Researcher: The target is flavodoxin from Peptacetobacter hominis, possibly one domain of it: MIRLSKSAVIYFSRAEENYFDGALRYIEKGNTKVIAEKIADETNADIFEIKMLNPYSDNYRTCTEQAKEDLQKGIRPEIEIELKNLDGYTTVYLGYPNYWNTIPMPVLSAIEKFNWDGITICPFCTHEGSGLGCSVKDIQKAAKGASVSEAISIYGSQRDKSDDIIKSWIGRIQK
The starting binder, a 67-residue minibinder and our first template, is: QSARKKKYFKKLRKLMAEHQDLAKVADAFDDDDVEELRELFDELMDIFEEMNDEEAQDMVTAFFFNS

Folding the sequences together gives this model.
């Protein structure tokens, strides 16, 4: 008997002061969140945000330095997510901005909280020139038991023009 | 090392003057170029810091840090 599959979107995103459209700007919604919502709309997935208990600075430069330090020291920032476990899901769309060539450390914190056996992870990454970096490799290493699908990278500054590329990607993954 | 740094510094400044959009600037760099930028990051940031060019510092940082 084949059970109906269910999808989740799990993502980390940062709003406020960011490099966007050629300059530092205040953005009310982070790039990864915009993409995560588009994916959830397309797939009818449940959507869950990874929230840091102690967020990085609102200041862009300070944030980049804090994230670099966490990466260099292997820090797992404390996070909250309104998802107890992955029971009932077969597919998780995992979203993150590219932080210093890989996943943000709060994403790693979230990955380490769950059992990934039998789950397909579909990575989506926002960036402004470095693409996926080492993020897919780091996801594969951390999410033991998961299968990792074709990942997609999307320019954050092009987030509002991404509908067709997202639909095409989801179509390839679901086949 | 110093010649590589000058090459990428000049390329970044030229592309920034031609484009107001980092995605278009990024399109001018292939994977080998991005790897060179990563290796030269601290050195390029030092140059832009000495010139007090915060826009260039933010742009180079944004190659490797998104939201």
């Amino acid at each position: 008997m084949i059970r109906l599959s269910k999808s989740a979107v799990i993502y980390f995103s940062r709003a406020e002061e960011n490099y966007f459209d050629g300059a530092l700007r205040y953005i009310e919604k982070g790039n990864t969140k915009v993409i995560a919502e588009k994916i959830a709309d397309e797939t009818n997935a449940d959507i869950f945000e990874i929230k840091m208990l102690n967020p990085y600075s609102d200041n862009y430069r300070t944030c980049t330095e804090q994230a670099k330090e966490d990466l260099q020291k292997g820090i797992r920032p404390e996070i909250e997510i309104e998802l107890k476990n992955l029971d009932g899901y077969t597919t998780v769309y995992l979203g993150y901005p590219n932080y210093w060539n890989t996943i943000p450390m709060p994403v790693l914190s979230a990955i380490e909280k769950f059992n990934w056996d039998g789950i397909t992870i579909c990575p989506f990454c926002t960036h402004e020139g470095s693409g996926l970096g080492c993020s897919v490799k780091d996801i594969q290493k951390a999410a033991k038991g998961a299968s990792v699908s074709e990942a997609i990278s999307i320019y954050g500054s092009q987030r509002d023009k991404s509908d067709d590329i997202i639909k095409s990607w989801i179509g390839r993954i679901q086949k | 090392q110093s010649a590589r740094k000058k090459k990428y510094f000049k390329k970044l400044r030229k592309l920034m003057a031609e484009h107001q959009d980092l995605a278009k600037v990024a399109d001018a760099f292939d994977d080998d170029d991005v790897e060179e930028l990563r290796e030269l990051f601290d050195e390029l940031m030092d140059i832009f810091e000495e010139m007090n060019d915060e826009e260039a510092q933010d742009m180079v940082t944004a190659f490797f840090f998104n939201s």
Where does the binder sit?

Modeller: Mostly on the target's helical stretch from Tyr60 to Lys68, the loop around Trp100, and the loop from Glu128 to Gly133. The binder's third helix and C-terminal tail do much of the work. Its Phe65 lies among target Tyr60, Cys63, Thr64, Ala67, Tyr99 and Trp100, while Asp58 forms a salt bridge with target Arg61. Structures and outcomes alike are calculated from models and interface scores; no experiment stands behind them.

Researcher: Round one is Gln57→Lys/Asn66→Leu. Position 57 is on helix 3, and 66 is in the tail.

Modeller: The pair is predicted to destabilize the complex, so the template stays. Gln57 hydrogen-bonds to target Arg61, and Asn66 to target Asn31, Thr126 and His127. The mutant has no reliable pose, so its new contacts can't be read. Leucine probably suits position 66 poorly, being greasy among polar neighbours.

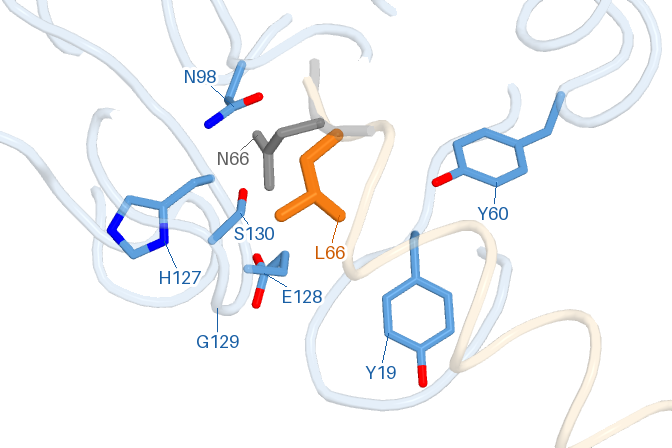
Asn66→Leu in close-up, with the old side chain gray, the new one orange and target residues blue, including Asn98, His127 and Glu128. Throughout, dashed lines are the polar contacts of just the one model drawn; only those that persist from model to model count as bonds in the text.

Researcher: Next, Gln20→Glu/Asn66→Gly. Position 20 is on helix 1, near target Asp21 and Gly22.

Modeller: This pair is predicted to stabilize the complex, and it becomes the template. Glu20 has only the same marginal contact as Gln20. Gly66 gives up the asparagine's side-chain bonds but keeps the backbone pairing with target Asn98. Gln57 also loses its grip on target Arg61. The contacts therefore don't explain the gain, and the two mutations can't be separated.

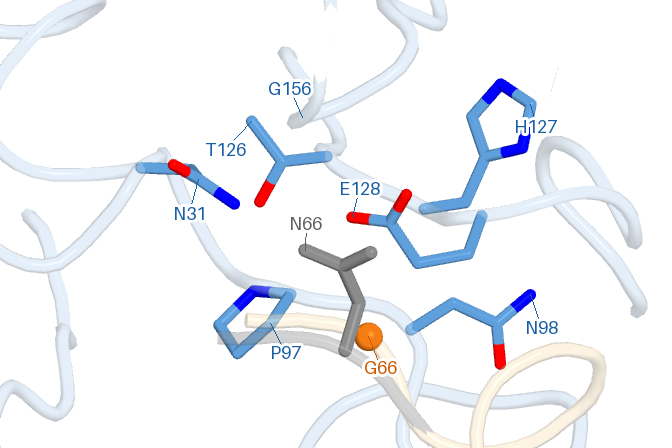
Asn66→Gly in close-up, with target Asn31, Asn98, Thr126 and His127 among the residues drawn.

Researcher: On that template, what does Leu22→Asp/Asp27→Arg do, at the end of helix 1 and in the loop after it?

Modeller: The modelled interaction gets weaker, and the template is kept. Leu22 packs on target Tyr19 and Glu128, and Asp27 hydrogen-bonds to target Tyr155; neither replacement holds a steady contact. The pose shifts, and new bonds from Phe65 and Ser67 don't make up for it. Asp22 likely suffers from swapping a greasy side chain for a charged one.

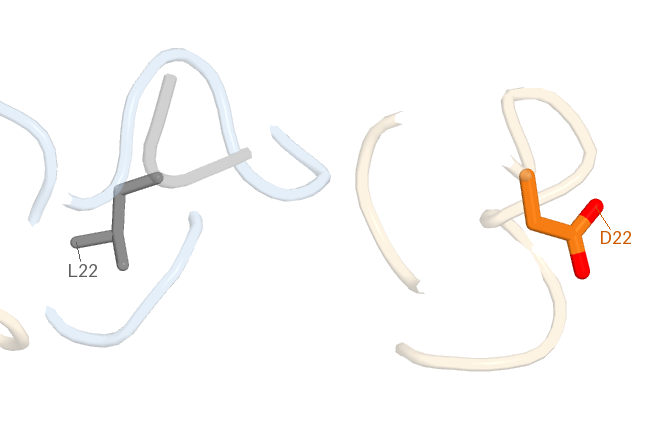
Leu22→Asp in close-up, with the old binder laid onto the new pose and no target residue near enough to draw.

Researcher: Now Glu20→His/Phe65→Arg, which changes helix 1 and the aromatic residue in the tail.

Modeller: Much inferior by the score, this version is predicted to bind far less well and is dropped. Glu20 hardly contributes, whereas Phe65 is surrounded by target Tyr60, Cys63, Thr64, Ala67, Tyr99 and Trp100. The mutant's pose is too uncertain to interpret, but a charged arginine is probably a poor replacement for an aromatic ring there.

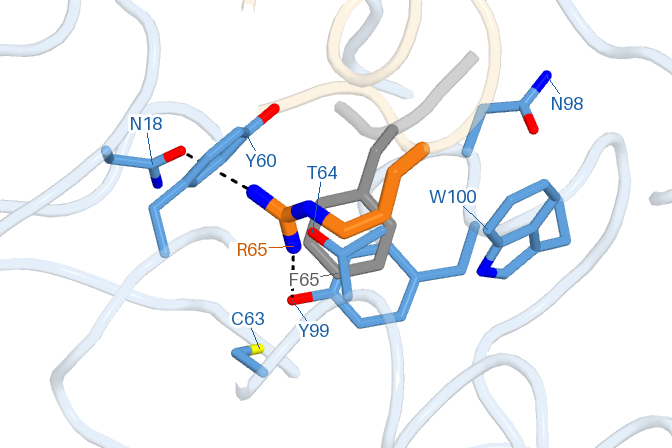
Phe65→Arg in close-up, with target Tyr60, Cys63, Thr64, Tyr99 and Trp100 among the residues drawn.

Researcher: And Gln57→Glu/Ala62→Leu, both on helix 3?

Modeller: A large predicted loss in stability, so the template is unchanged. Gln57 now only grazes target Arg61, and a glutamate there has the opposite charge, so charge offers no obvious reason for the loss. Ala62 packs on target Tyr19, and its backbone bonds to target Tyr60. Leucine may simply be too big for that spot, though the model gives no dependable pose to confirm it.

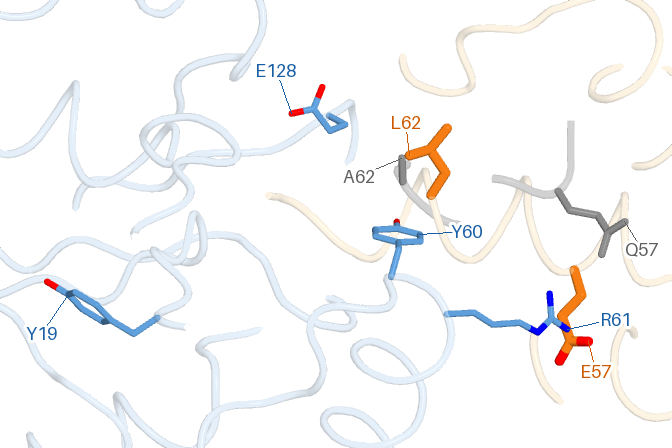
Gln57→Glu and Ala62→Leu in close-up, with target Tyr19, Tyr60, Arg61 and Glu128.

Researcher: Ala23→Ser/Gly66→Asn restores the original asparagine and also changes helix 1. How does it fare?

Modeller: It is predicted to destabilize the complex strongly, and the template carries on. Ala23 packs on target Tyr155, and Gly66 has its backbone pairing with target Asn98. With no trustworthy pose for the mutant, the contacts can't show which change does the damage.

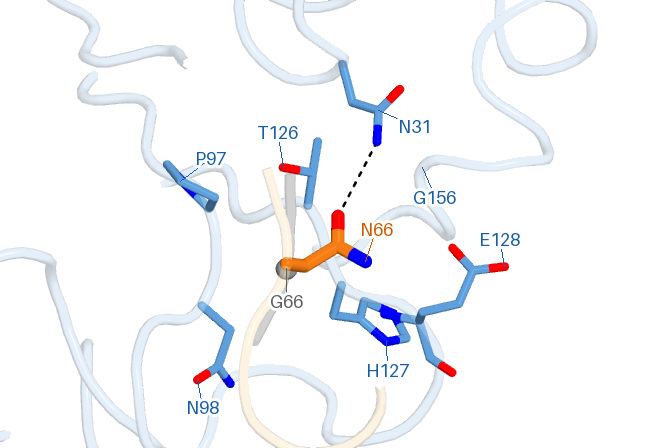
Gly66→Asn in close-up, with target Asn31, Asn98, Thr126 and His127 among the residues drawn.

Researcher: What about Ala62→Ile/Gly66→Leu?

Modeller: Again the modelled interaction becomes much weaker, and the template survives. Both replacements are larger and greasier than what they replace. Extra bulk beside target Tyr19 and Asn98 is a plausible cause, but the pose is unclear and the two effects are entangled.

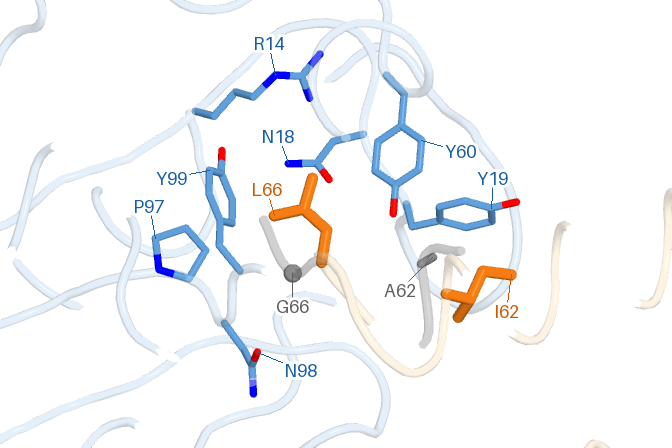
Ala62→Ile and Gly66→Leu in close-up, with target Tyr19, Tyr60 and Asn98 among the residues drawn.

Researcher: Thr61→Ser/Phe65→Val trims two side chains that face target Trp100.

Modeller: By the score it is inferior, with weaker predicted binding, so nothing is carried forward. Thr61 packs on target Tyr60, Thr64 and Trp100, and Phe65 covers a wider patch around them. Serine and valine are smaller and probably fill less of that space, although the mutant's pose isn't clear enough to check.

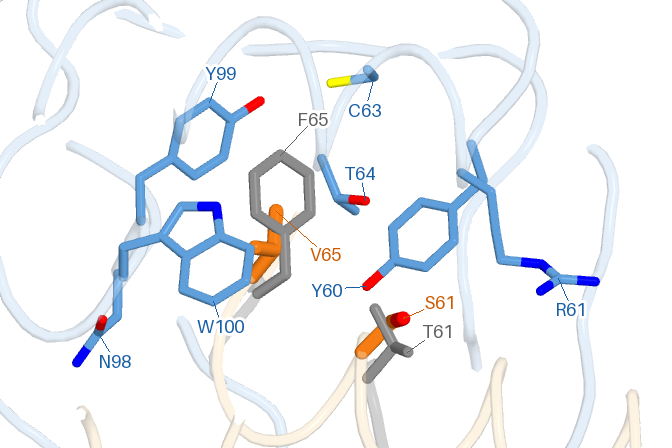
Thr61→Ser and Phe65→Val in close-up, with target Tyr60, Thr64, Tyr99 and Trp100 among the residues drawn.

Researcher: Leu22→Met/Glu54→Asp makes two conservative swaps, on helices 1 and 3.

Modeller: Predicted stability is essentially level, and the template is retained. Met22 still packs on target Tyr19 and Glu128, and the backbone at 54 still bonds to target Arg61. Each new side chain resembles the old one in character, which fits the flat result. Bonds from Asp27 and Arg38 disappear, while Ala62 gains packing on target Glu128.

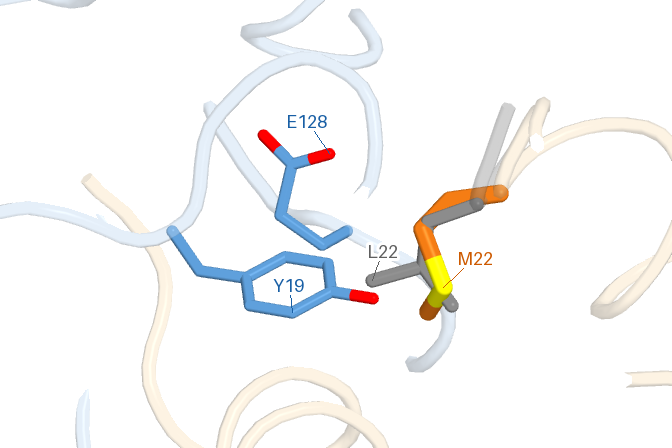
Leu22→Met in close-up, with target Tyr19 and Glu128.

Researcher: Then Met45→Tyr/Asp58→Tyr, on helices 2 and 3.

Modeller: The complex is predicted to be less stable, and the template holds. Tyr45 only brushes target Lys68, where Met45 makes no steady contact. Tyr58 packs on target Tyr19, Leu24, Tyr60 and Arg61, but Asp58's salt bridge with Arg61 is gone. Losing that charge pairing may outweigh the added packing; Leu22 also loses its contacts.

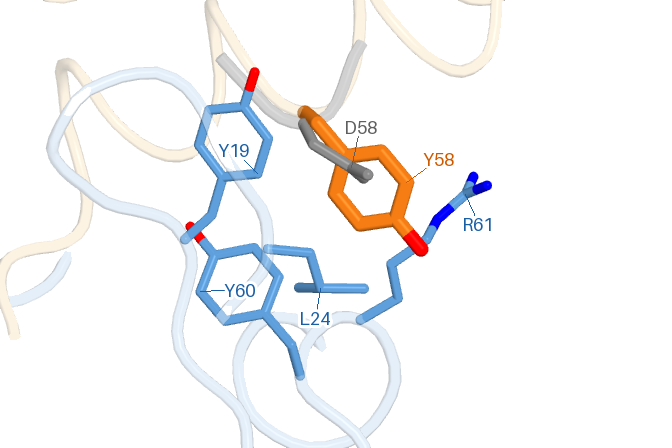
Asp58→Tyr in close-up, with target Tyr19, Leu24, Tyr60 and Arg61.

Researcher: Gln57→Glu comes back with a new partner, Thr61→Ala.

Modeller: Once more there is a steep drop in predicted stability, and the template remains. Thr61 packs on target Tyr60, Thr64 and Trp100; alanine is smaller and likely covers less of them. No confident structure emerges, and Glu57 could share the blame.

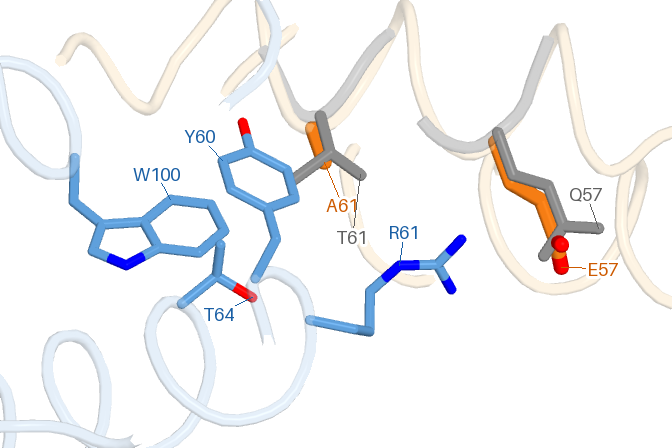
Gln57→Glu and Thr61→Ala in close-up, with target Tyr60, Arg61, Thr64 and Trp100.

Researcher: Ala23→Leu/Phe65→Met tries a larger helix 1 residue and a flexible, greasy one in the tail.

Modeller: It scores as inferior, a predicted weakening, and is set aside. Met65 keeps most of Phe65's packing but not that on target Tyr60, which its backbone now bonds instead. Leu23 packs on target Gly131 rather than Tyr155. The pose shifts and Leu22 loses its contacts. Methionine is greasy but not aromatic, which may matter beside Tyr99 and Trp100.

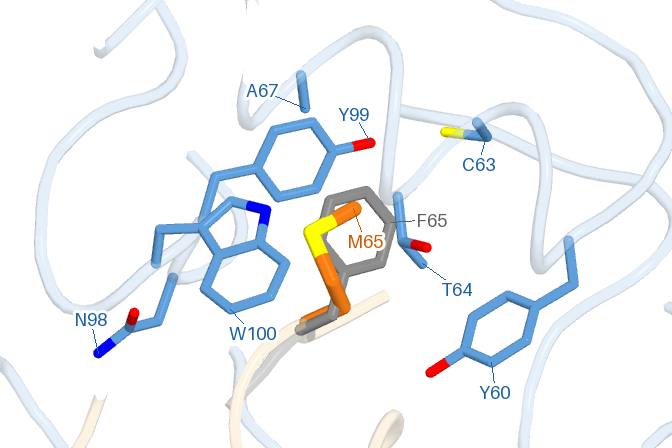
Phe65→Met in close-up, with target Tyr60, Cys63, Thr64, Tyr99 and Trp100 among the residues drawn.

Researcher: Ala62→Val/Phe64→Ile stays on helix 3.

Modeller: The modelled interaction weakens, so the template stands. Val62 packs on target Tyr19 and Glu128 but loses the backbone bond to Tyr60. Ile64 keeps its contacts with target Trp100 and drops Ser130. Leu22 and Ala23 also let go, while Arg4, Val34 and Glu35 pick up contacts. The contacts don't show which mutation is responsible.

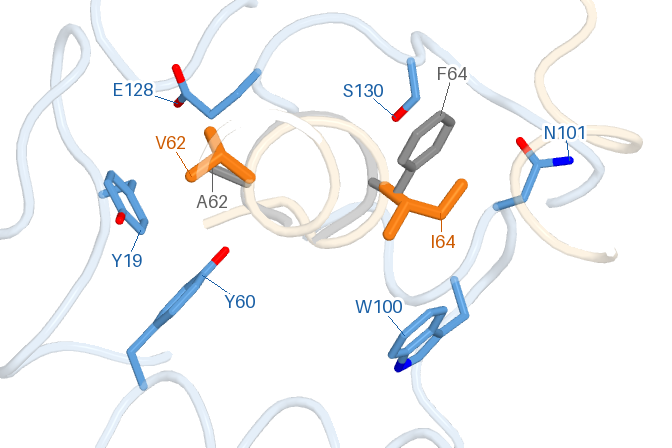
Ala62→Val and Phe64→Ile in close-up, with target Tyr19, Tyr60, Trp100 and Ser130 among the residues drawn.

Researcher: And Ala62→Leu/Phe63→Leu, next to each other?

Modeller: Predicted binding falls sharply, and the template is untouched. Phe63 packs on target Gly129, and its backbone bonds to Ser130. Added bulk at 62 and a lost ring at 63 are both possible causes, but the uncertain pose can't separate them.

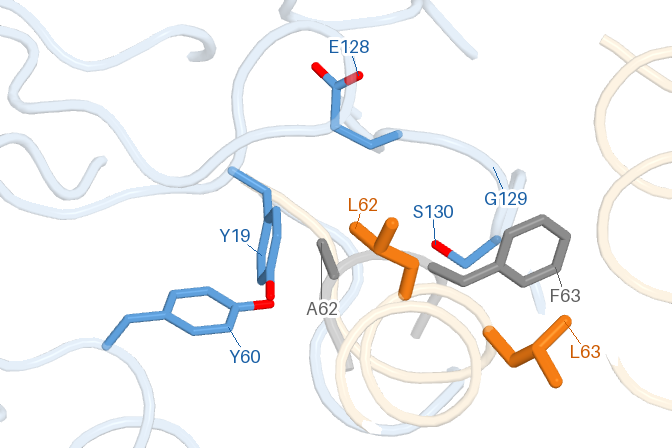
Ala62→Leu and Phe63→Leu in close-up, with target Tyr19, Tyr60, Glu128, Gly129 and Ser130.

Researcher: Tyr8→Gln/Ala28→Pro moves to helix 1 and the loop before helix 2. Neither old side chain has a steady target contact.

Modeller: This one is predicted to stabilize the complex by a large margin, and it becomes the new template. Pro28 packs on target Leu132 and Val136, a sensible match of greasy surfaces; Gln8 still touches nothing steadily. The pose shifts: His19 reaches target Asn101 and Ser130, and Glu20 reaches Gly129, while Leu22 and Ala23 lose their packing. Proline's contact is suggestive, but the pair is untested apart.

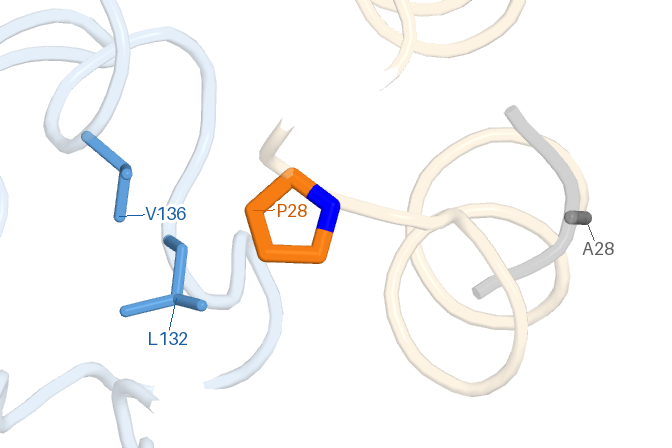
Ala28→Pro in close-up, with the old binder laid onto the new pose and target Leu132 and Val136 drawn.

Researcher: On this template, Glu54→Tyr/Phe64→Tyr puts two tyrosines on helix 3.

Modeller: The complex is predicted to be far less stable, so the template is kept. Glu54 has a salt bridge with target Arg61, which Tyr54 merely grazes; losing that charge pairing probably hurts. Tyr64 keeps its contacts with target Trp100 but loses Asn101 and Ser130. The pose shifts, and the new contacts of His19 and Glu20 vanish.

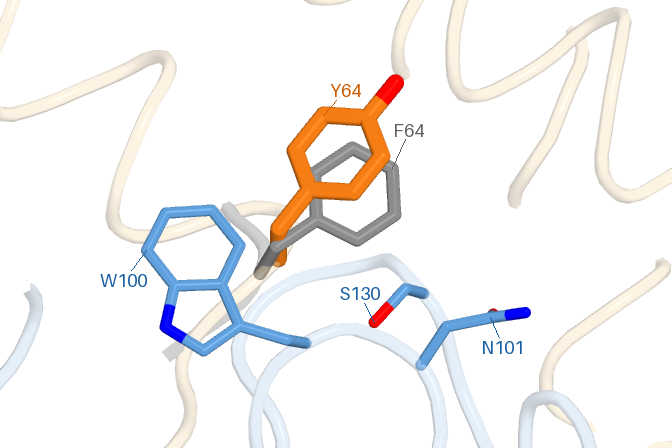
Phe64→Tyr in close-up, with target Trp100, Asn101 and Ser130.

Researcher: Which design finishes as the best?

Modeller: The template from the Tyr8→Gln/Ala28→Pro round, which also carries Gln20→Glu/Asn66→Gly. It is predicted to be far more stable in complex than the start: QSARKKKQFKKLRKLMAEHEDLAKVADPFDDDDVEELRELFDELMDIFEEMNDEEAQDMVTAFFFGS

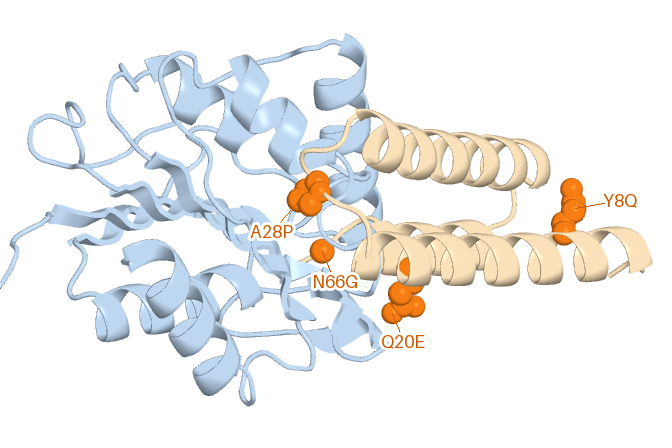
The whole final complex, with the target pale blue, the binder pale orange and the side chains that differ from the start shown as orange spheres.

Researcher: So what does this target want from a binder?

Modeller: The predictions favor an aromatic tail. Keep phenylalanine at 65: arginine, valine and methionine all lose there, though always alongside another mutation. Phe63 and Phe64 also look worth keeping, on thinner evidence. Around target Arg61, acids at 54 and 58 suit its positive charge; aspartate at 54 is tolerated, but tyrosine at either position accompanies a loss.

Small residues look best at 62, where leucine, isoleucine and valine all fail in combination, and at 66, where glycine is in both improved designs. Threonine at 61 outperforms serine and alanine, again in pairs. Gln57 is safer left alone, since neither lysine nor glutamate helps. Position 22 accepts leucine or methionine in the earlier pose, but aspartate there belongs to a losing pair. Finally, a proline at 28 facing target Leu132 and Val136 looks promising, though its own share of the gain is unknown.